Client: The site is a helix and its neighboring loops on a transcriptional antiterminator from Pseudomonadota, with acidic, greasy and basic side chains close together. How does a nanobody satisfy them all?

The target: MSASTEYIPVSCEFHDRLEDLATLRKQASISFVDDGGAQQQRSAVIKDVFAREGADYLTLSSGETVRLDRLVEVDGYKLADFPPDCAI

The starting nanobody: QVQLVESGGGLVQAGGSLRLSCAASGFTFPIYAMAWYRQAPGKEREWVAAILVRYGLTRYADSVKGRFTISRDNAKNTVYLQMNSLKPEDTAVYYCNVKTRVSLIVYENYWGQGTQVTVSA

Predicted starting complex, target first:
């Protein structure tokens, strides 16, 4: 049987970069890993960044919803360059 | 209590100018960004311009770039939208938006009640 993937919170700094892009409605390059494990690439505007059921998500102008820990790179900011450090 | 007070709307002929103001008060958390949106009858709300408070960075929708200027009062939580070379398609209710950072990763958005801008041909 399949098992769910636990959400790993992203750093506050990475989150802030997403909020900047969403606030400025900037067309951004966005790469992420989809539910099937394939890397995807979009050029889109981040419409919103929000929390739902213990995880954080963003929505794209193309209508997609992406869990933040599945992002690879957004507008030159790589998730891997921002170690998780929002926790106390 | 949080208050957003918008003003400066009205009726103006095409080619004219208006200056919208939005005074923000009652916030207990730092303001992160301020923005203007607009909604014409029968259409979805449209982003117009935004300013990031910390760095003063601004961006504009392509439809208004070069005609509209967003700015804010250095000493106050007031954002302005200077609208020049107005066109009939700019007719809409204009809404002020304020985003606050209420914790390390939590942001909240507050909206004004809107001010009507009508541009006659």
């Amino acid at each position: 049987m399949s098992a769910s993937t636990e959400y790993i919170p992203v750093s506050c700094e990475f989150h802030d970069r997403l909020e900047d892009l969403a606030t400025l409605r900037k067309q951004a390059s966005i790469s992420f890993v989809d539910d099937g494990g394939a890397q995807q690439q979009r050029s889109a505007v981040i419409k919103d960044v929000f929390a739902r059921e213990g995880a954080d998500y963003l929505t794209l102008s193309s209508g997609e919803t992406v869990r933040l820990d599945r992002l690879v790179e957004v507008d030159g900011y790589k998730l891997a360059d921002f170690p998780p450090d929002c926790a106390i | 209590q949080v208050q957003l007070v918008e003003s400066g709307g009205g009726l103006v002929q095409a080619g004219g100018s208006l200056r919208l103001s939005c005074a923000a008060s009652g916030f207990t958390f730092p303001i992160y960004a301020m923005a203007w949106y607009r909604q014409a009858p029968g259409k979805e709300r449209e982003w117009v311009a935004a300013i990031l408070v910390r760095y003063g960075l601004t961006r504009y929708a392509d439809s208004v770039k070069g005609r509209f200027t967003i700015s804010r009062d250095n000493a106050k939580n007031t954002v302005y939208l200077q609208m020049n070379s107005l066109k009939p398609e700019d007719t809409a209710v204009y809404y002020c938006n304020v985003k606050t950072r209420v914790s390390l990763i939590v942001y909240e958005n507050y909206w004004g009640q809107g001010t009507q801008v009508t541009v006659s041909a």

Consultant: Charged and polar groups give up water on burial and need partners in return, while greasy ones need a matching shape. Every structure here, and every gain or loss in binding, comes from computation, with no measurement to confirm it. Numbering runs sequentially along each chain, without an antibody scheme. Swaps are always in the nanobody, and each mutant is built on and compared with the running best.

Client: Take L52Y/Y107F. In CDR2, L52 rests against the target's D20, T23 and L24. In CDR3, Y107 hydrogen-bonds to the target's D16 and leans on E19.

Consultant: This is predicted to be severely damaging, and the mutant finds no reliable placement. Tyrosine may crowd the helix, and phenylalanine lacks the hydroxyl that suits D16. Either could be responsible.

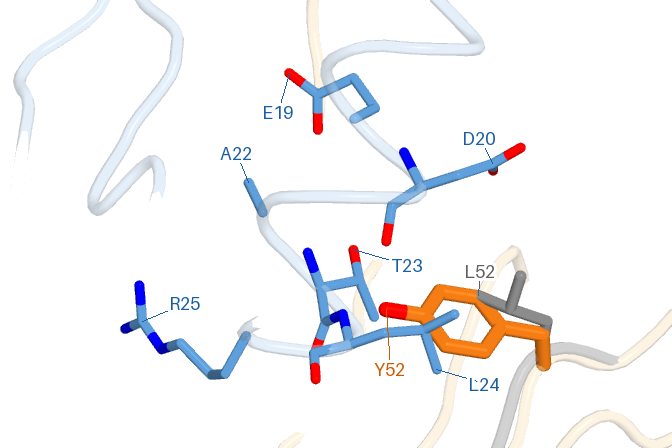
L52Y laid onto the earlier design's pose near target D20, T23 and L24, with the old side chain gray, the new one orange and target residues blue. Throughout, dashed lines are the polar contacts of just the one model drawn; the text follows the consensus of the predictions, so the two can differ.

Client: What about L52W/R59W? Besides that leucine, it replaces CDR2's R59, which hydrogen-bonds to the target backbone at L24 and R25 and lies against L24 and K26.

Consultant: Expect it to hurt badly. No trustworthy complex emerges. Two bulky rings may not fit, and tryptophan is unlikely to reproduce arginine's backbone bonds.

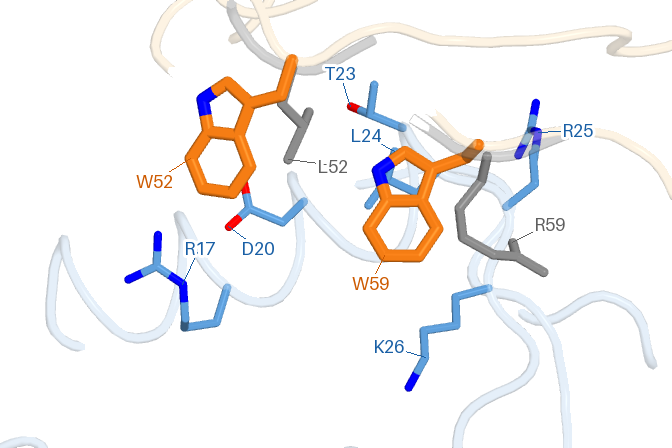
R59W and L52W overlaid on the earlier pose, by target D20, T23, L24, R25 and K26.

Client: K99S/L104R, in CDR3? K99 forms a salt bridge with the target's E19 and a hydrogen bond to T23, while L104 touches its C12.

Consultant: The pair is predicted to be damaging, and its docking is uncertain. Serine gives up both charge and reach toward E19, a plausible cause, though the new arginine could contribute.

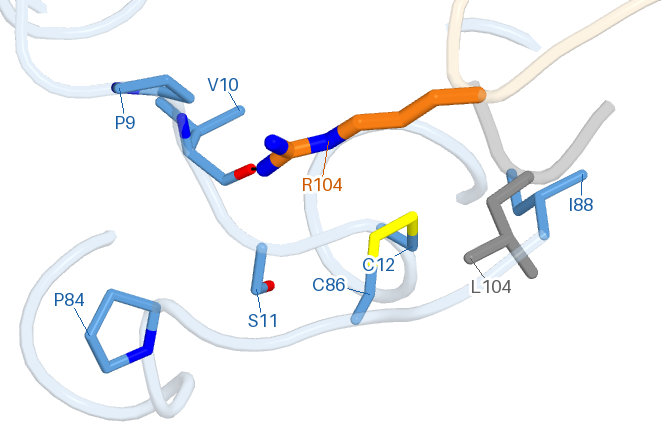
L104R near target C12, P84, C86 and I88.

Client: And L104A alone, shortening that contact with the target's C12?

Consultant: It is predicted to be tolerated, with no real change. Alanine only grazes the target's C12, D16 and C86, so the leucine's bulk seems to add little. The starting design remains the running best.

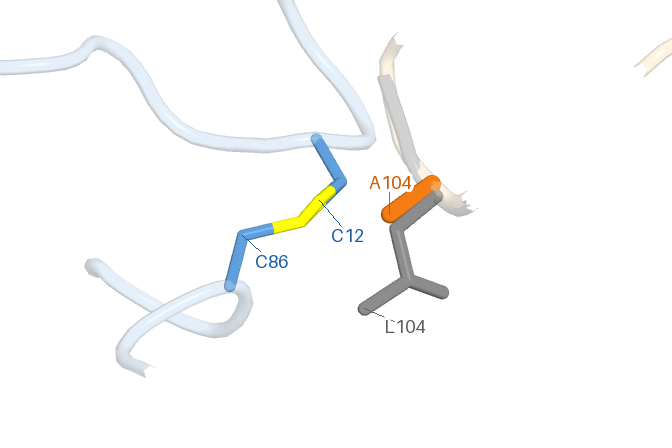
L104A beside target C12 and C86.

Client: How does L52A/L57K fare? L52 meets the target's D20, T23 and L24, whereas L57, also in CDR2, just brushes L24.

Consultant: Heavy damage is predicted, with no dependable binding arrangement. Alanine could leave a hollow against the helix, but lysine beside a greasy residue may also cost something.

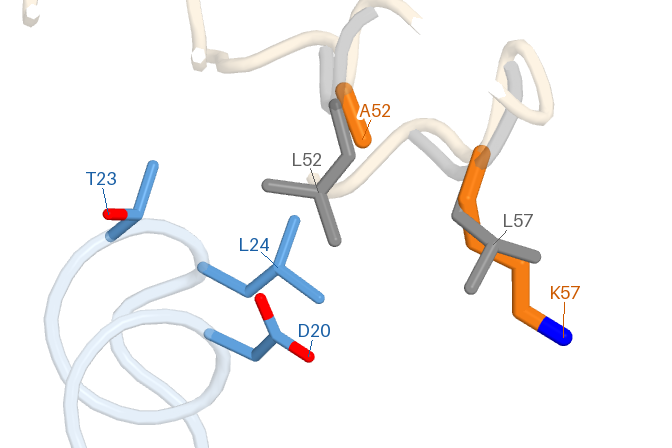
L52A and L57K superimposed on the earlier pose, near target D20, T23 and L24.

Client: Consider K99R/I105R. K99 pairs with the target's E19 and bonds to T23, and I105, in CDR3, sits against its H15.

Consultant: This one is predicted to be advantageous and becomes the running best. R99 keeps the E19 salt bridge and bonds to the target backbone at V49. R105 stretches along the target's P9, C12 and C86 and bonds to the V10 backbone. Nanobody A33 now meets T23 and Y107 meets H15, while L104 leaves C12. Arginine's reach and hydrogen-bond donors probably suit this surface, though the credit cannot be divided.

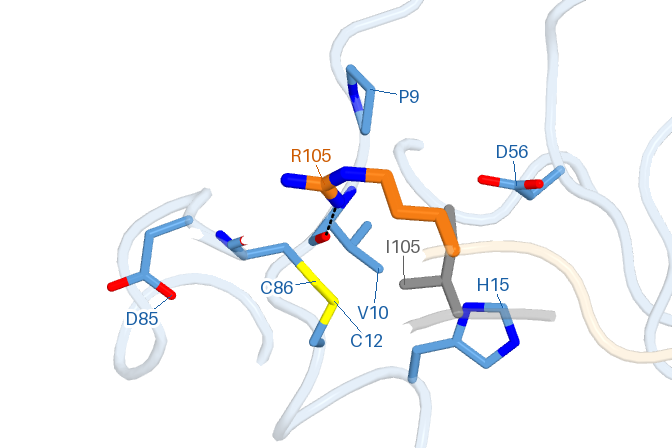
I105R among target P9, V10, C12, H15 and C86.

Client: Y32N/R101Q? In CDR1, Y32 hydrogen-bonds to the target's D20 and the D16 backbone, and lies against E19. In CDR3, R101 forms a salt bridge with D16.

Consultant: The swaps are predicted to be tolerated, with no net shift, and are not kept. N32 has no lasting contact, and Q101 scarcely reaches D16. Meanwhile framework W47 gains a bond to the target's T23 backbone and L104 regains C12. Those gains may compensate, or exposed polar contacts may be worth little more than the water they displace.

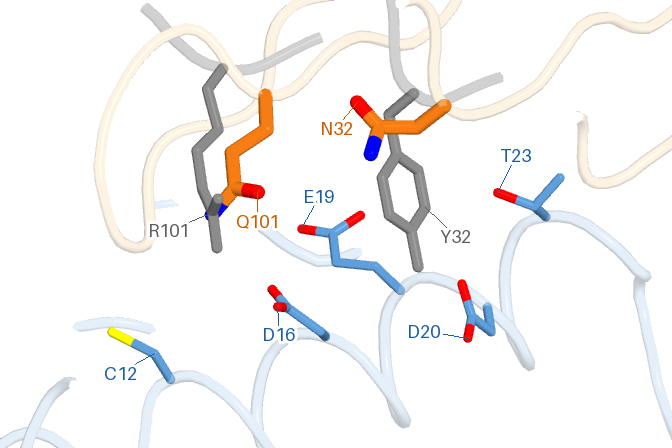
Y32N and R101Q near target D16, E19 and D20.

Client: What of R59M by itself? The arginine lies on the target's L24 and bonds to the backbone of L24 and R25.

Consultant: That is expected to hurt. Methionine keeps the greasy contact with L24 but cannot donate side-chain hydrogen bonds. With just one swap, this is good evidence that the backbone bonds matter.

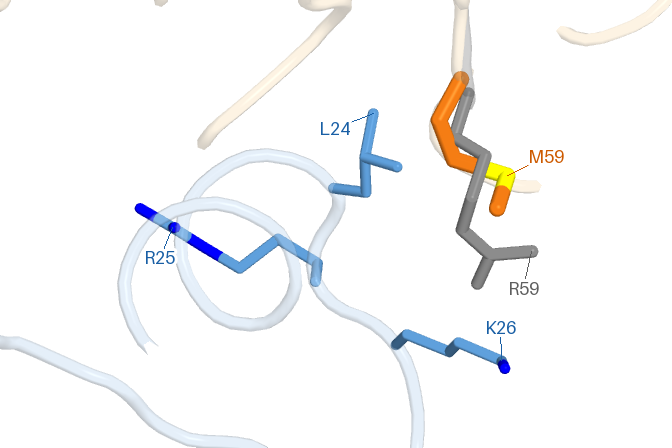
R59M beside target L24, R25 and K26.

Client: And L57F/L104V? L57 skims the target's L24, and L104 now rests on its C86 and I88.

Consultant: Predicted binding is essentially unchanged, so the pair is tolerated but not adopted. F57 still only skims L24, and V104 retains C86. Both positions appear to accept hydrophobic side chains of differing size.

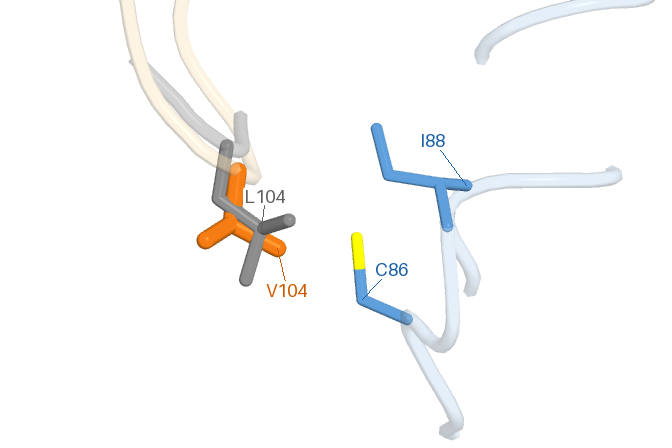
L104V next to target C86 and I88.

Client: Then L57M/V106R? L57 has that faint contact with the target's L24, and V106, in CDR3, has no consistent partner.

Consultant: Together they are expected to help, and both join the running best. M57 settles against L24, perhaps because a flexible chain fits it more closely. R106 just reaches the target's A51, and its charge may suit the acidic surroundings. Neither swap is isolated.

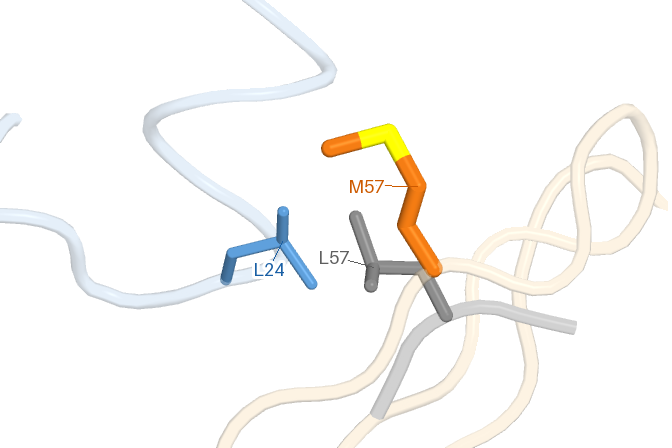
L57M with target L24.

Client: How about T58W/R105F? T58, in CDR2, hardly meets the target's L24. R105 runs along its P9, C12, H15 and C86 and bonds to the V10 backbone.

Consultant: The prediction is that this is damaging. W58 makes no more of L24. F105 retains P9, C12 and C86 but loses H15 and the V10 bond, while nanobody R99 trades the V49 backbone for T23. Greasy contact alone may be insufficient at 105, although W58 could share the blame.

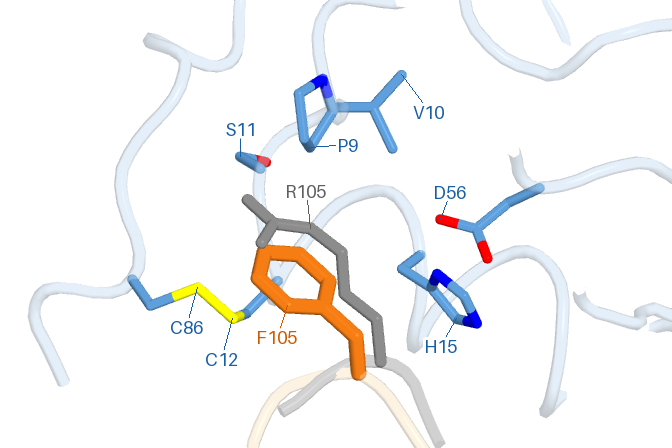
R105F among target P9, V10, C12, H15 and C86.

Client: L52W/L104D? L52 still nestles against the target's D20, T23 and L24, and L104 against its C12 and C86.

Consultant: It is expected to hurt greatly, and no convincing complex forms. Tryptophan at 52 again accompanies a collapse, suggesting limited room. Aspartate may also be unwelcome on the cysteines, even though alanine and valine are accepted there.

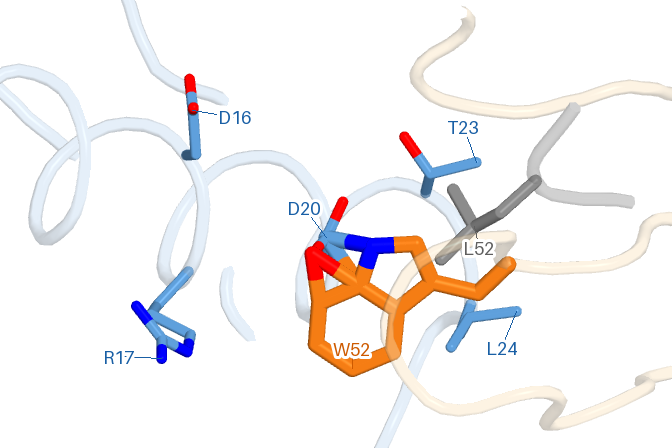
L52W near target D16, R17, D20, T23 and L24.

Client: What happens with R105M/Y107V? R105 holds the target's V10 backbone and covers P9, C12, H15 and C86. Y107 bonds to its D16 and touches E19.

Consultant: A strongly damaging effect is predicted. M105 touches V10, C12 and H15, and V107 still meets E19, but the bonds to V10 and D16 vanish, as does nanobody R99's bond to V49. Hydrocarbon contact apparently cannot replace those polar links.

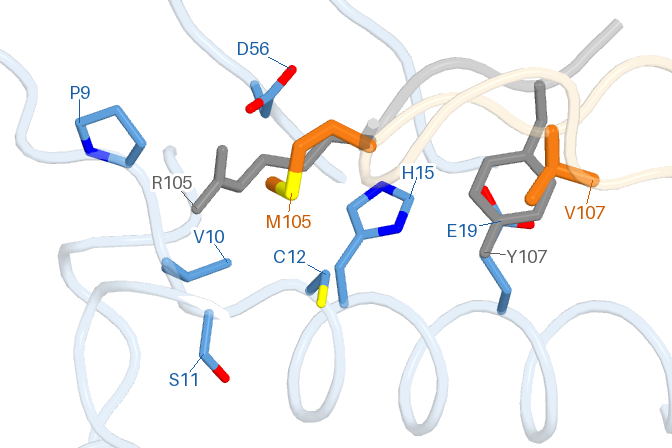
R105M and Y107V near target V10, C12, H15 and E19.

Client: And F29D? This CDR1 phenylalanine makes no persistent contact with the target.

Consultant: It is predicted to be advantageous, so D29 enters the running best. It makes no persistent contact either. Elsewhere, the backbone of nanobody R105 gains a bond to the target's H15, and R99 loses its bond to V49. The effect may be indirect, as the contacts do not really explain it.

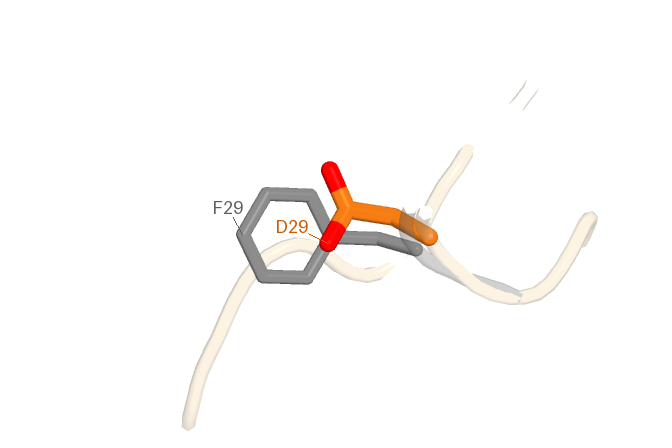
F29D, with no target residue close enough to be drawn.

Client: Y55F/Y107V? Y55, in CDR2, has no regular partner, while Y107 bonds to the target's D16 and leans on E19.

Consultant: This pair is expected to hurt a great deal. F55 remains unengaged, and V107 keeps E19 but loses D16. The missing hydrogen bond is the likelier cause, since both mutants carrying Y107V fall sharply.

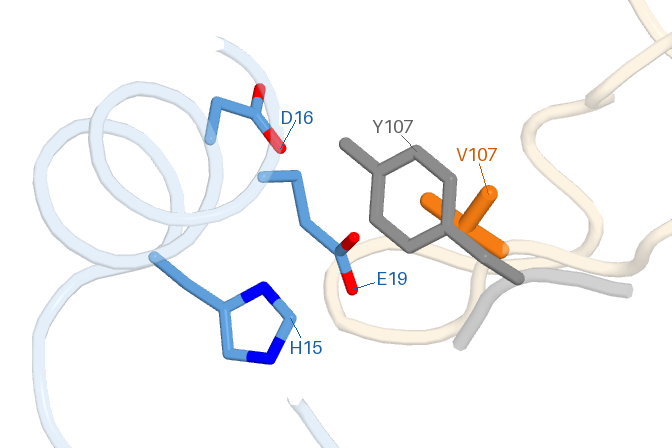
Y107V beside target H15, D16 and E19.

Client: What about Y32D/Y55F? Y32 now bonds to the target's D20 and the backbone of D16 and D20, and lies against E19 and D20. Y55 is still unengaged.

Consultant: The combination is predicted to be advantageous and becomes the running best. Neither new residue holds the target. Nanobody R99 moves its salt bridge from E19 to D20 and bonds to the E19 backbone, while M57 slips off L24. Removing the ring may let R99 rearrange, though N32 brought no gain in its own pairing, so the cause is uncertain. The presence of F55 here also points to Y107V as the previous mutant's problem.

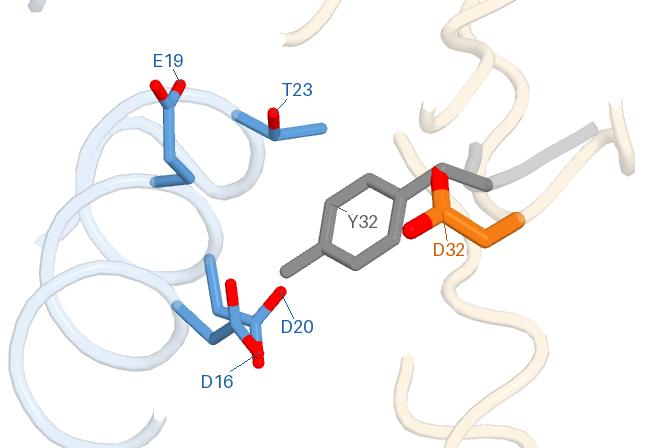
Y32D near target D16, E19, D20 and T23.

Client: R99Y? The arginine pairs with the target's D20 and hydrogen-bonds to T23 and the E19 backbone.

Consultant: That single swap is predicted to be highly damaging, leaving no credible placement. A rigid, neutral ring cannot supply the salt bridge. Together with the serine mutant, it suggests that this position needs a long, positive side chain.

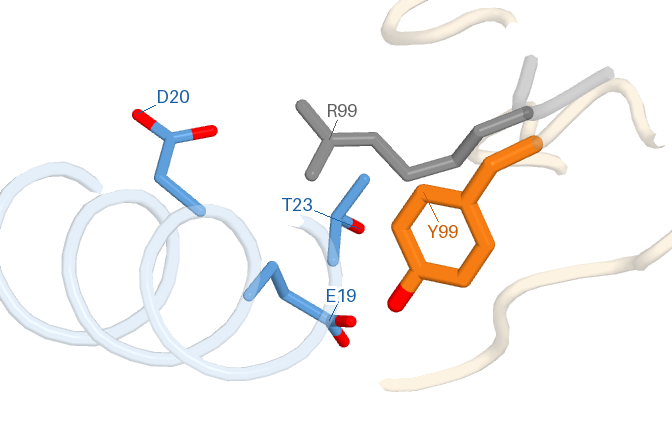
R99Y set onto the earlier pose, by target E19, D20 and T23.

Client: And L52Y/Y107R? L52 fits against the target's D20, T23 and L24, and Y107 engages its D16 and E19.

Consultant: Expect this to hurt severely, with the complex again poorly defined. Arginine might seem suited to those acids, but any benefit could be masked by tyrosine crowding position 52, or it may simply fit worse than the ring.

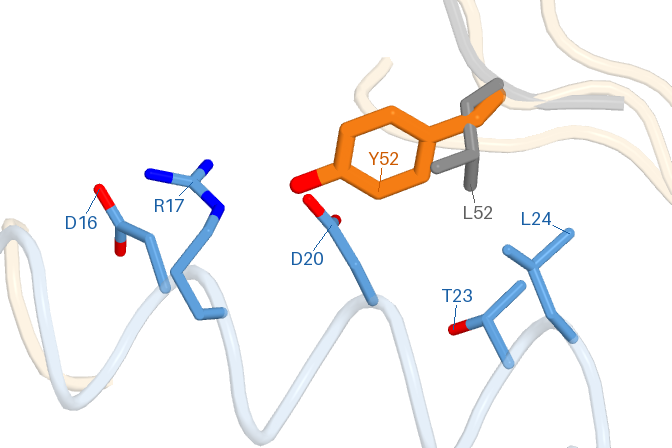
L52Y placed on the earlier pose, near target D20, T23 and L24.

Client: Which design comes out best overall?

Consultant: The one carrying F29D/Y32D/Y55F/L57M/K99R/I105R/V106R. It is predicted to bind far better than the start, with a confidently modelled interface.

Its sequence: QVQLVESGGGLVQAGGSLRLSCAASGFTDPIDAMAWYRQAPGKEREWVAAILVRFGMTRYADSVKGRFTISRDNAKNTVYLQMNSLKPEDTAVYYCNVRTRVSLRRYENYWGQGTQVTVSA

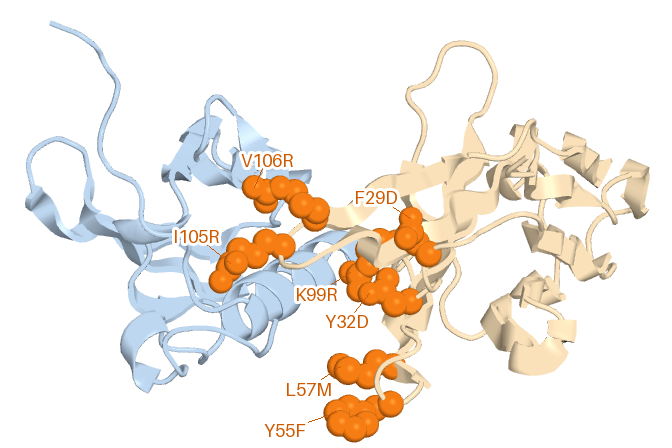
The whole final complex, with the target pale blue, the nanobody pale orange and side chains that differ from the start as orange spheres.

Client: So what does this target want from a binder?

Consultant: The predictions favor long, positive side chains facing its acids. In the final model, nanobody R99 and R54 pair with the target's D20, R101 with D16, R105 with D85 and R106 with D56. The evidence is strongest for R99, whereas R101 appears replaceable. They also favor hydrogen-bond donors: R59 for the target backbone at L24 and R25, R105 for the V10 backbone, and Y107 for D16.

The target's T23 and L24 are covered by nanobody W47, A50 and L52, with framework Y37 bonding to R25 alongside. Leucine looks like the size to keep at 52, since every mutant with a larger or smaller residue there fares far worse, though always with a second swap. Positions 57 and 104 are more forgiving among hydrophobic residues, and aspartate is accepted at 29 and 32, out of contact. The predictions argue against aromatic bulk at 52, neutral residues at 99, and purely greasy replacements for the donors at 59, 105 and 107.